The target was an FHA domain-containing protein from Actinomycetospora, possibly a single domain of it: MTGWTAHVRADRDHYELVCARDDGSAPVPDFPRDPREFTVELTGEQVAIGRRPVADEATAPARTGTDPASGAPGIDLTGPPRDPGVSHRHAVLLAVGDDRWVVLDTGSTNGTTVNYGAEPLAPDTPVPLSPGDTIHVGAWTTITIRRRDDAAR

The starting design was a 67-residue minibinder: NRLERLEKKAKELAKLMRKIDRKVEELEEEGEDEEAFQATLRIFKKLLQEFVEVYMAWMEEKAKAAQ

The site centered on a nonpolar patch formed by the target's strand residues V92, L94, V96, V102 and L104 and loop prolines P126 and P128. The binder's second helix covered it with L48, F51, V52, Y55 and M56, and made polar contacts with target Q46, A95 and R100. The first helix met the target's loop residues H88, R89 and D124.

Nothing was assayed: all structures and effects on binding came from computation. Each design was made from, and compared with, the best so far, called the template.

## Design 1: positions 17 and 44

The edits were M to L at position 17 and F to L at position 44. For this binder, association was predicted to be strongly disfavored relative to the template. In the first helix, M17 had packed on target D124, whereas L17 found no steady partner. Position 44, in the second helix, only grazed target R89 with either side chain. Binder E28 gained a salt bridge to R89, but L48 lost target V92 and L104, and Q49 lost target E45. Neither edit could be singled out.

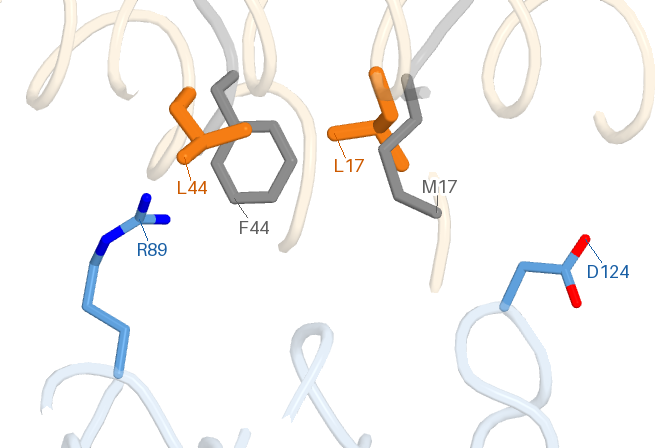
M to L at position 17 and F to L at position 44 near target R89 and D124, with old side chains gray, new ones orange and target residues blue. In every panel, a dashed line is a polar contact in that particular model; a bond that most other predictions lack is treated as absent in the text.

## Design 2: position 44

With F to H at position 44, modelled binding weakened. The faint touch on target R89 disappeared, and target V96 passed from binder M56 to V52. These small shifts did not readily explain the loss; the nonpolar phenyl ring may have helped support the binder's own helices.

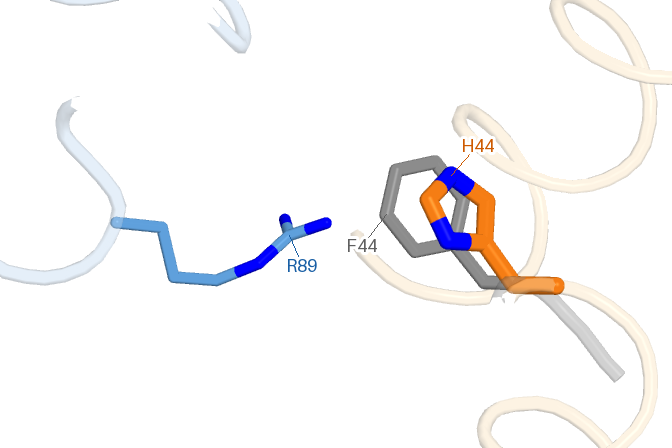
F to H at position 44, beside target R89.

## Design 3: position 55

Next to the template, the design with Y to E at position 55 was predicted to bind far worse. Y55 had rested on target P126, and without it no reliable bound arrangement emerged. Aromatic faces stack well on proline rings, while a carboxylate offers little nonpolar surface and is costly to remove from water.

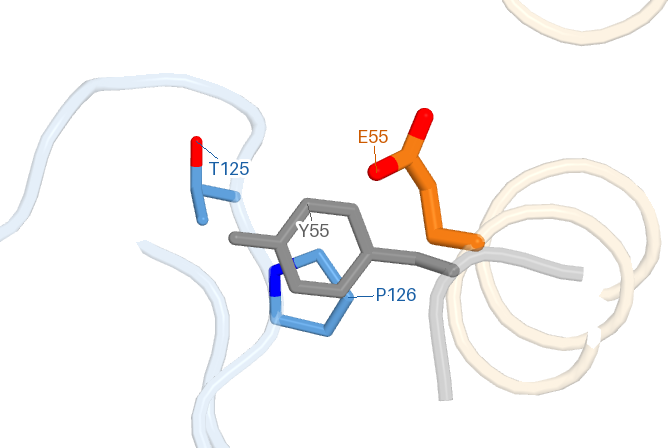
Y to E at position 55, with target T125 and P126.

## Design 4: positions 45 and 60

Together, K to S at position 45 and E to Q at position 60 greatly weakened predicted binding. Binder S45 kept the backbone hydrogen bond to target Q46 and added another bond to it. Neutral Q60, near the end of the second helix, gave up the salt bridge to target R100. Binder M56 also lost target V102 and P128, and E25 lost target R89. The missing charge was a plausible cause, though it was never tested alone.

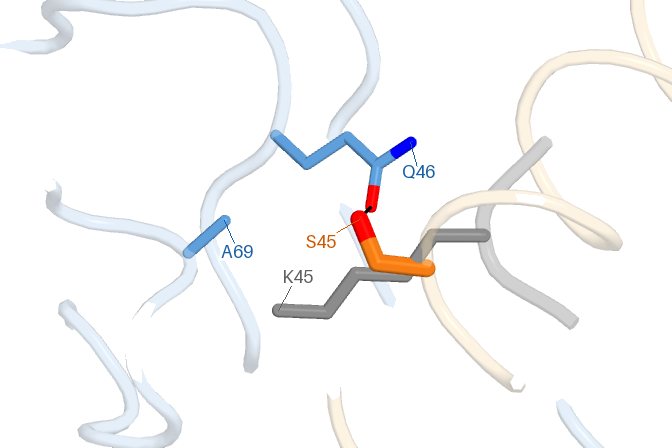
K to S at position 45, with target Q46 and A69.

## Design 5: position 55

The design with Y to V at position 55 was computed to be a much weaker binder than the template. V55 still packed on target P126 and also reached V96, but the binder sat differently on the target. With design 3, this suggested that nonpolar character was insufficient and that a broad ring helped set the orientation.

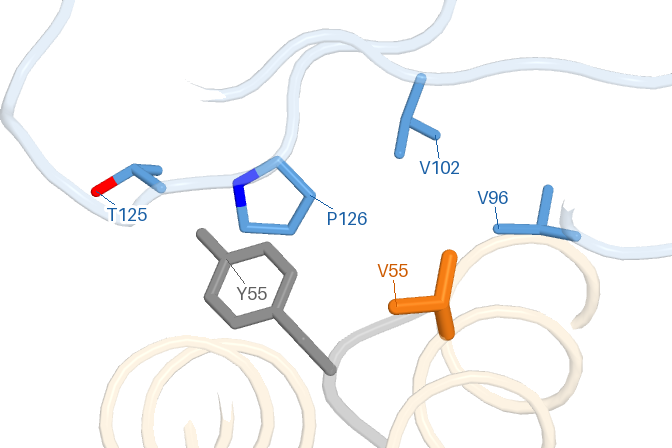
Y to V at position 55, among target V96, V102, T125 and P126.

## Design 6: positions 44 and 51

With F to L at position 44 and F to I at position 51, the design was expected to bind far worse. Binder F44 had merely brushed target R89, but F51 had spanned L104, D124 and P126. The edited binder could not be placed with confidence. A smaller, branched isoleucine might not bridge that strand and loop, although the edit at 44 could also have contributed.

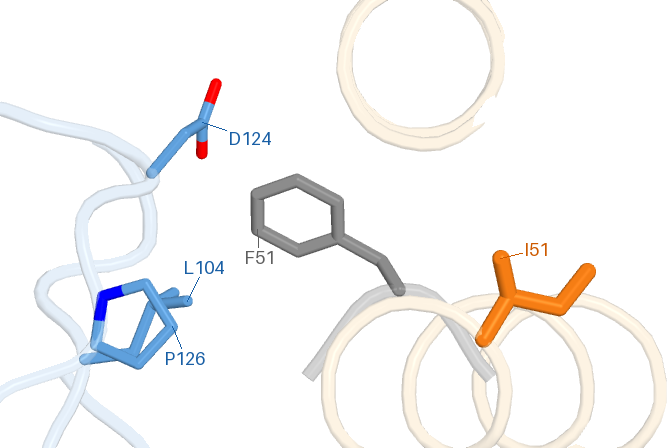
F to I at position 51, laid onto the template's pose, with target L104, D124 and P126.

## Design 7: positions 25 and 28

For the binder carrying E to Y at position 25 and E to F at position 28, modelled association was heavily disfavored. In the first helix, E25 had formed a salt bridge with target R89, and E28 a hydrogen bond with H88. No trustworthy complex was obtained with the aromatic pair, perhaps because bulky, uncharged rings suited this polar loop poorly.

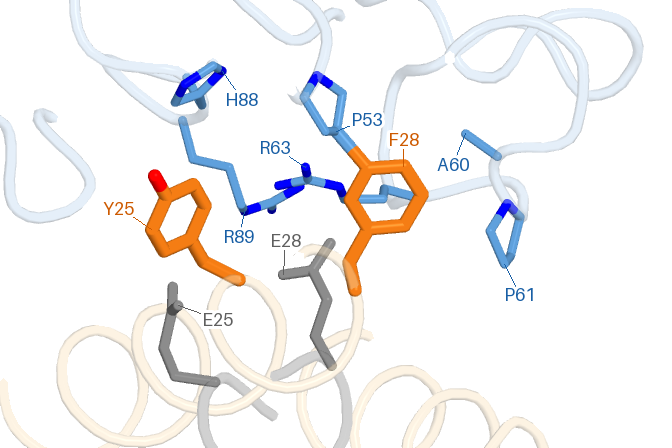
E to Y at position 25 and E to F at position 28, near target P53, A60, P61, R63, H88 and R89.

## Design 8: position 28

When E to R at position 28 was applied, predicted binding fell sharply. The glutamate had hydrogen-bonded to target H88; with arginine, the binder's placement became uncertain. Repulsion between the new positive charge and nearby target R89 was a reasonable inference.

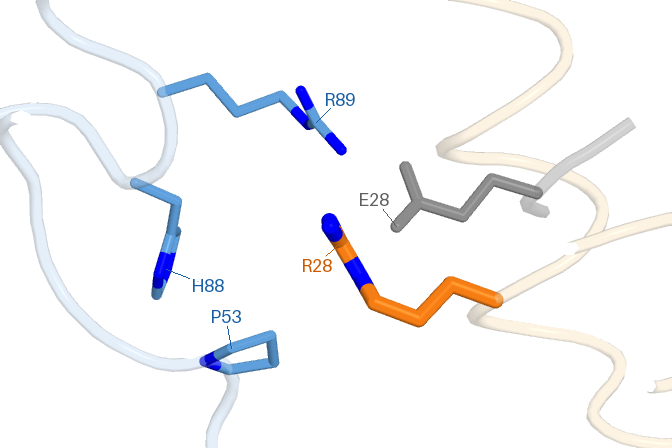
E to R at position 28, with target P53, H88 and R89.

## Design 9: position 60

Compared with the template, the design with E to D at position 60 bound better in the model. Aspartate kept the salt bridge to target R100, and binder V52 gained packing on target V102. Being a methylene shorter, the new side chain may have held the same charge pair with less flexibility, or let the helix settle closer. This design became the template.

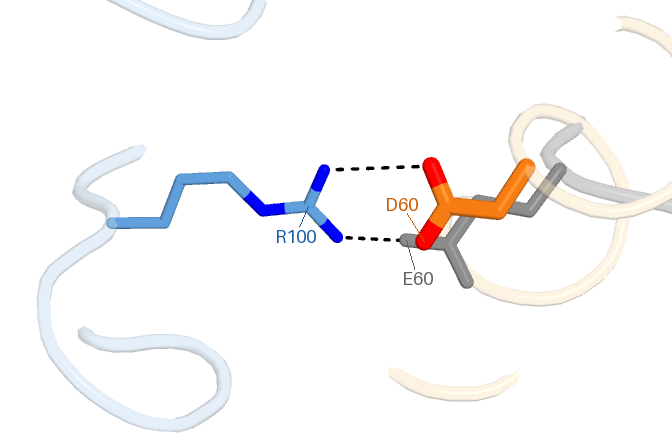
E to D at position 60, opposite target R100.

## Design 10: position 21

The prediction was that D to K at position 21 left binding about unchanged. Binder D21, in the first helix, had paired with target R89, while K21 only skimmed T106. Binder E28 took up a salt bridge to R89, possibly compensating, but L48 lost target V92, L94 and L104. The contacts did not explain why so much change cost so little. The template was kept.

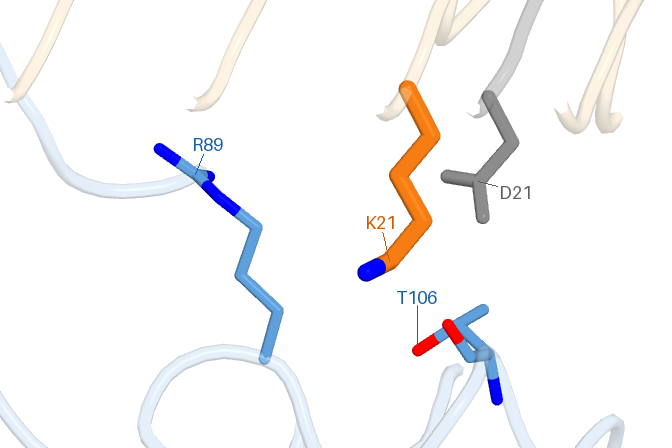
D to K at position 21, near target R89 and T106.

## Design 11: position 34

The design with E to Q at position 34 was essentially no different from the template in computed binding. Neither side chain, early in the second helix, held a steady contact with the target, so the charge presumably mattered little. The edit was not retained.

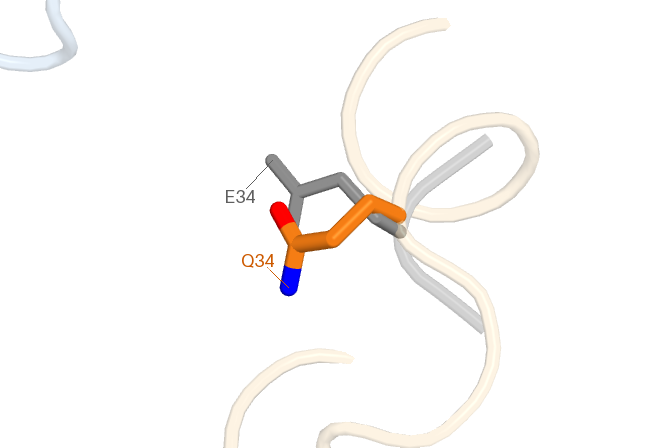
E to Q at position 34, with no target residue close enough to be drawn.

## Design 12: positions 18 and 41

With R to Q at position 18 and L to F at position 41, the design was expected to bind much worse. Binder Q18 lost the salt bridge that R18 had made with target D124. In the second helix, F41 grazed target R89, as L41 had, and also A69. Binder E28 gained a bridge to R89, but F51 left target L104 and V52 left V102. The thinner central packing may have mattered, whichever edit caused it.

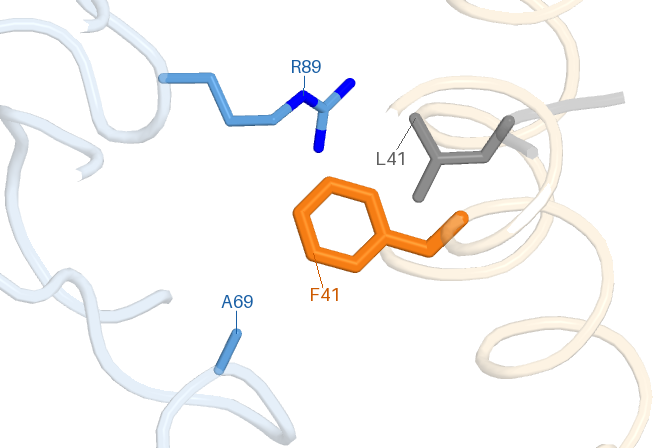
L to F at position 41, beside target A69 and R89.

## Design 13: positions 14 and 45

For the binder carrying A to Y at position 14 and K to Y at position 45, predicted association was favored over the template. In the first helix, A14 had scarcely reached target D124; Y14 packed on both P123 and D124. Binder Y45 kept the backbone hydrogen bond to target Q46 and added packing against it. Binder L48 gained target T106 and Y55 gained T125, although R18 lost its bridge to D124. The rings seemed to widen the covered surface, but their separate contributions were unknown. Both were carried into the new template.

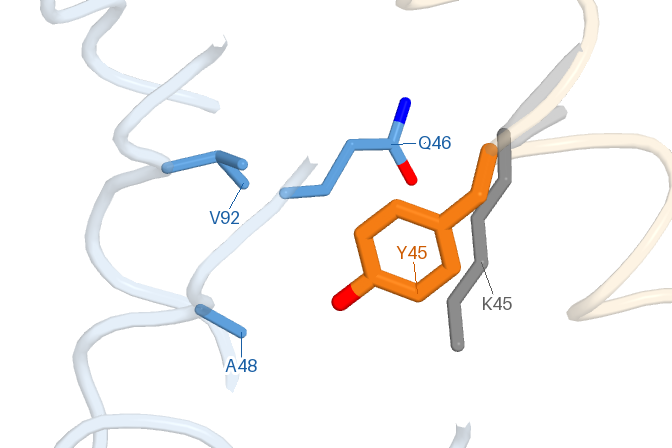
K to Y at position 45, with target Q46, A48 and V92.

## Design 14: position 28

With E to Q at position 28, modelled binding stayed about level, and the template stood. By now binder E28 only brushed target H88, and Q28 made no lasting contact. A negative charge thus appeared dispensable here; the arginine of design 8 had probably introduced a penalty that neutral glutamine avoided.

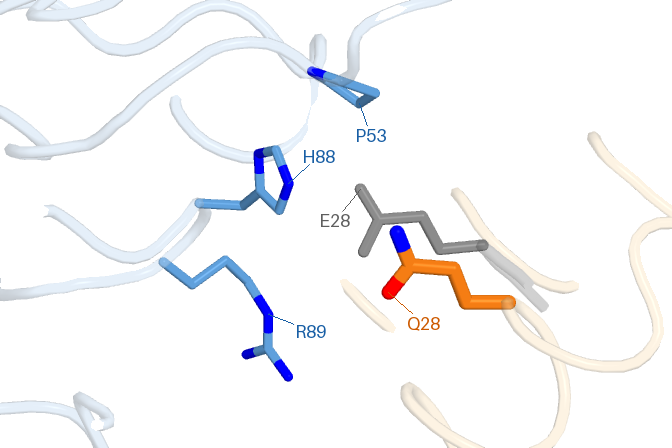
E to Q at position 28, near target P53, H88 and R89.

## Design 15: position 53

Next to the template, the design with E to M at position 53 was predicted to bind about equally well. Binder E53 had lain just within reach of target A95 and V96, and nonpolar M53 packed on V96. However, binder L48 lost target T106, V52 lost V102 and M56 lost P128, which may have offset the gain. The edit was not carried forward.

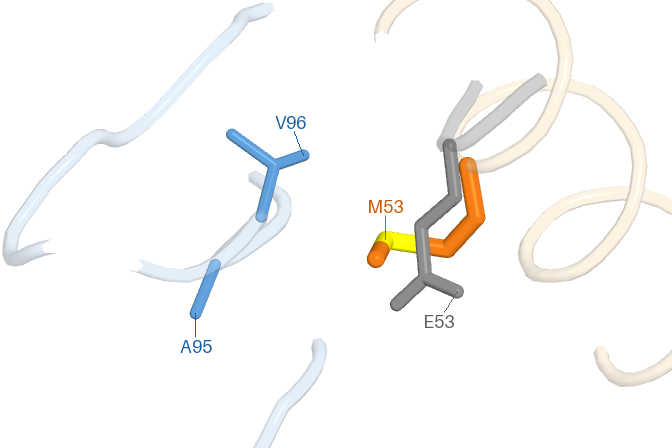
E to M at position 53, beside target A95 and V96.

## Design 16: position 55

By the model's estimate, Y to W at position 55 left binding much the same. Tryptophan packed on target T125 and P126 as tyrosine had. Binder E28 and E34 gained salt bridges to target R63, and F37 packed on it, without evident benefit. Alongside the glutamate and valine results, this pointed to a need for an aromatic face. Tyrosine stayed in the template.

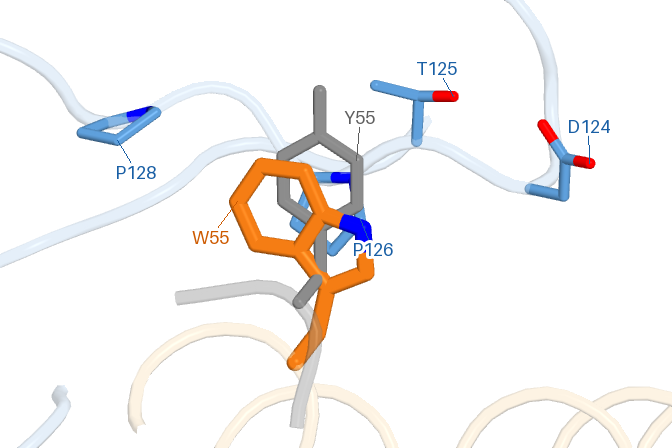
Y to W at position 55, with target D124, T125, P126 and P128.

## Design 17: positions 21 and 49

The design with D to E at position 21 and Q to H at position 49 was a far weaker predicted binder than the template. Binder D21 had paired with target R89, whereas E21 lay near the like-charged D124. Binder H49 preserved the hydrogen bonds to target Q46 and the A95 backbone, and added packing on E45 and L94. Binder E28 gained target R89 and E53 gained V96, but Y14 lost P123, and L48 lost V92 and T106. Since design 10 had tolerated losing the bridge at 21, repulsion or disturbed packing seemed likelier causes, though the edits were not separated.

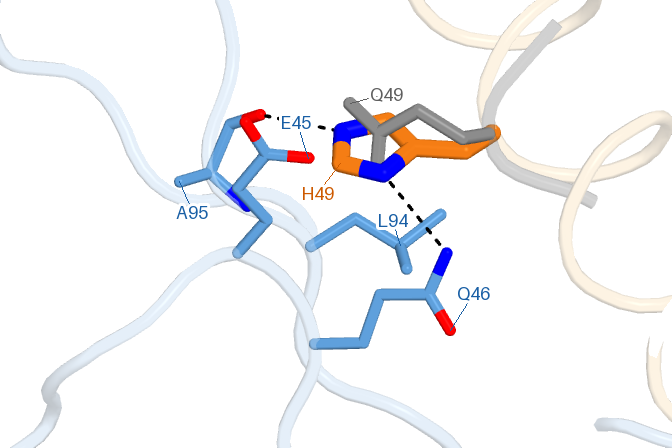
Q to H at position 49, with target E45, Q46, L94 and A95.

## The resulting binder

The best overall was design 13: NRLERLEKKAKELYKLMRKIDRKVEELEEEGEDEEAFQATLRIFYKLLQEFVEVYMAWMDEKAKAAQ

It carried A to Y at position 14, K to Y at position 45 and E to D at position 60. It was predicted to bind far better than the starting design, with a confidently modelled interface.

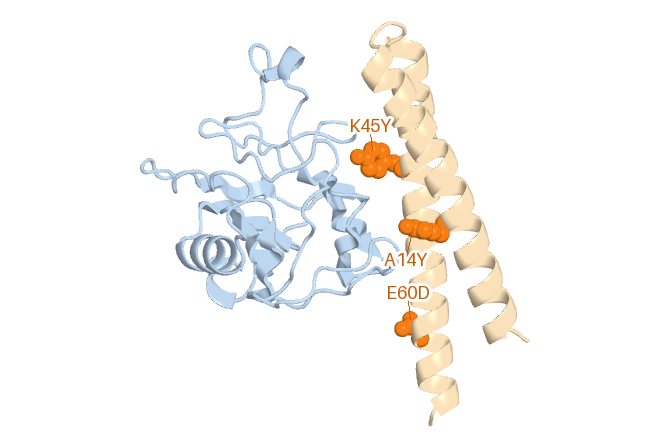
The final complex, with the target pale blue, the binder pale orange and side chains that differ from the start as orange spheres.

The predictions favored a helix laying nonpolar side chains across the target's strands and proline-bearing loop: binder L48 on V92, L94, L104 and T106; F51 on L104, D124 and P126; V52 on L94, V102 and P126; and M56 on V96, R100, V102 and P128. Position 55 called for an aromatic ring, Y or W, over target T125 and P126. Tyrosines at 14 and 45, tested only together, extended the cover to target P123, D124 and Q46.

Around this core, the favored binder had an acid at 60 facing target R100, preferably aspartate, and Q49 hydrogen-bonding to target Q46 and the A95 backbone. Binder D21 and E25 paired with target R89, though D21 was replaceable by lysine. The predictions argued against glutamate or valine at 55, arginine at 28, histidine at 44 and an aromatic pair at 25 and 28. Extra peripheral contacts did not by themselves improve predicted binding; both gains came with the central packing preserved and extended.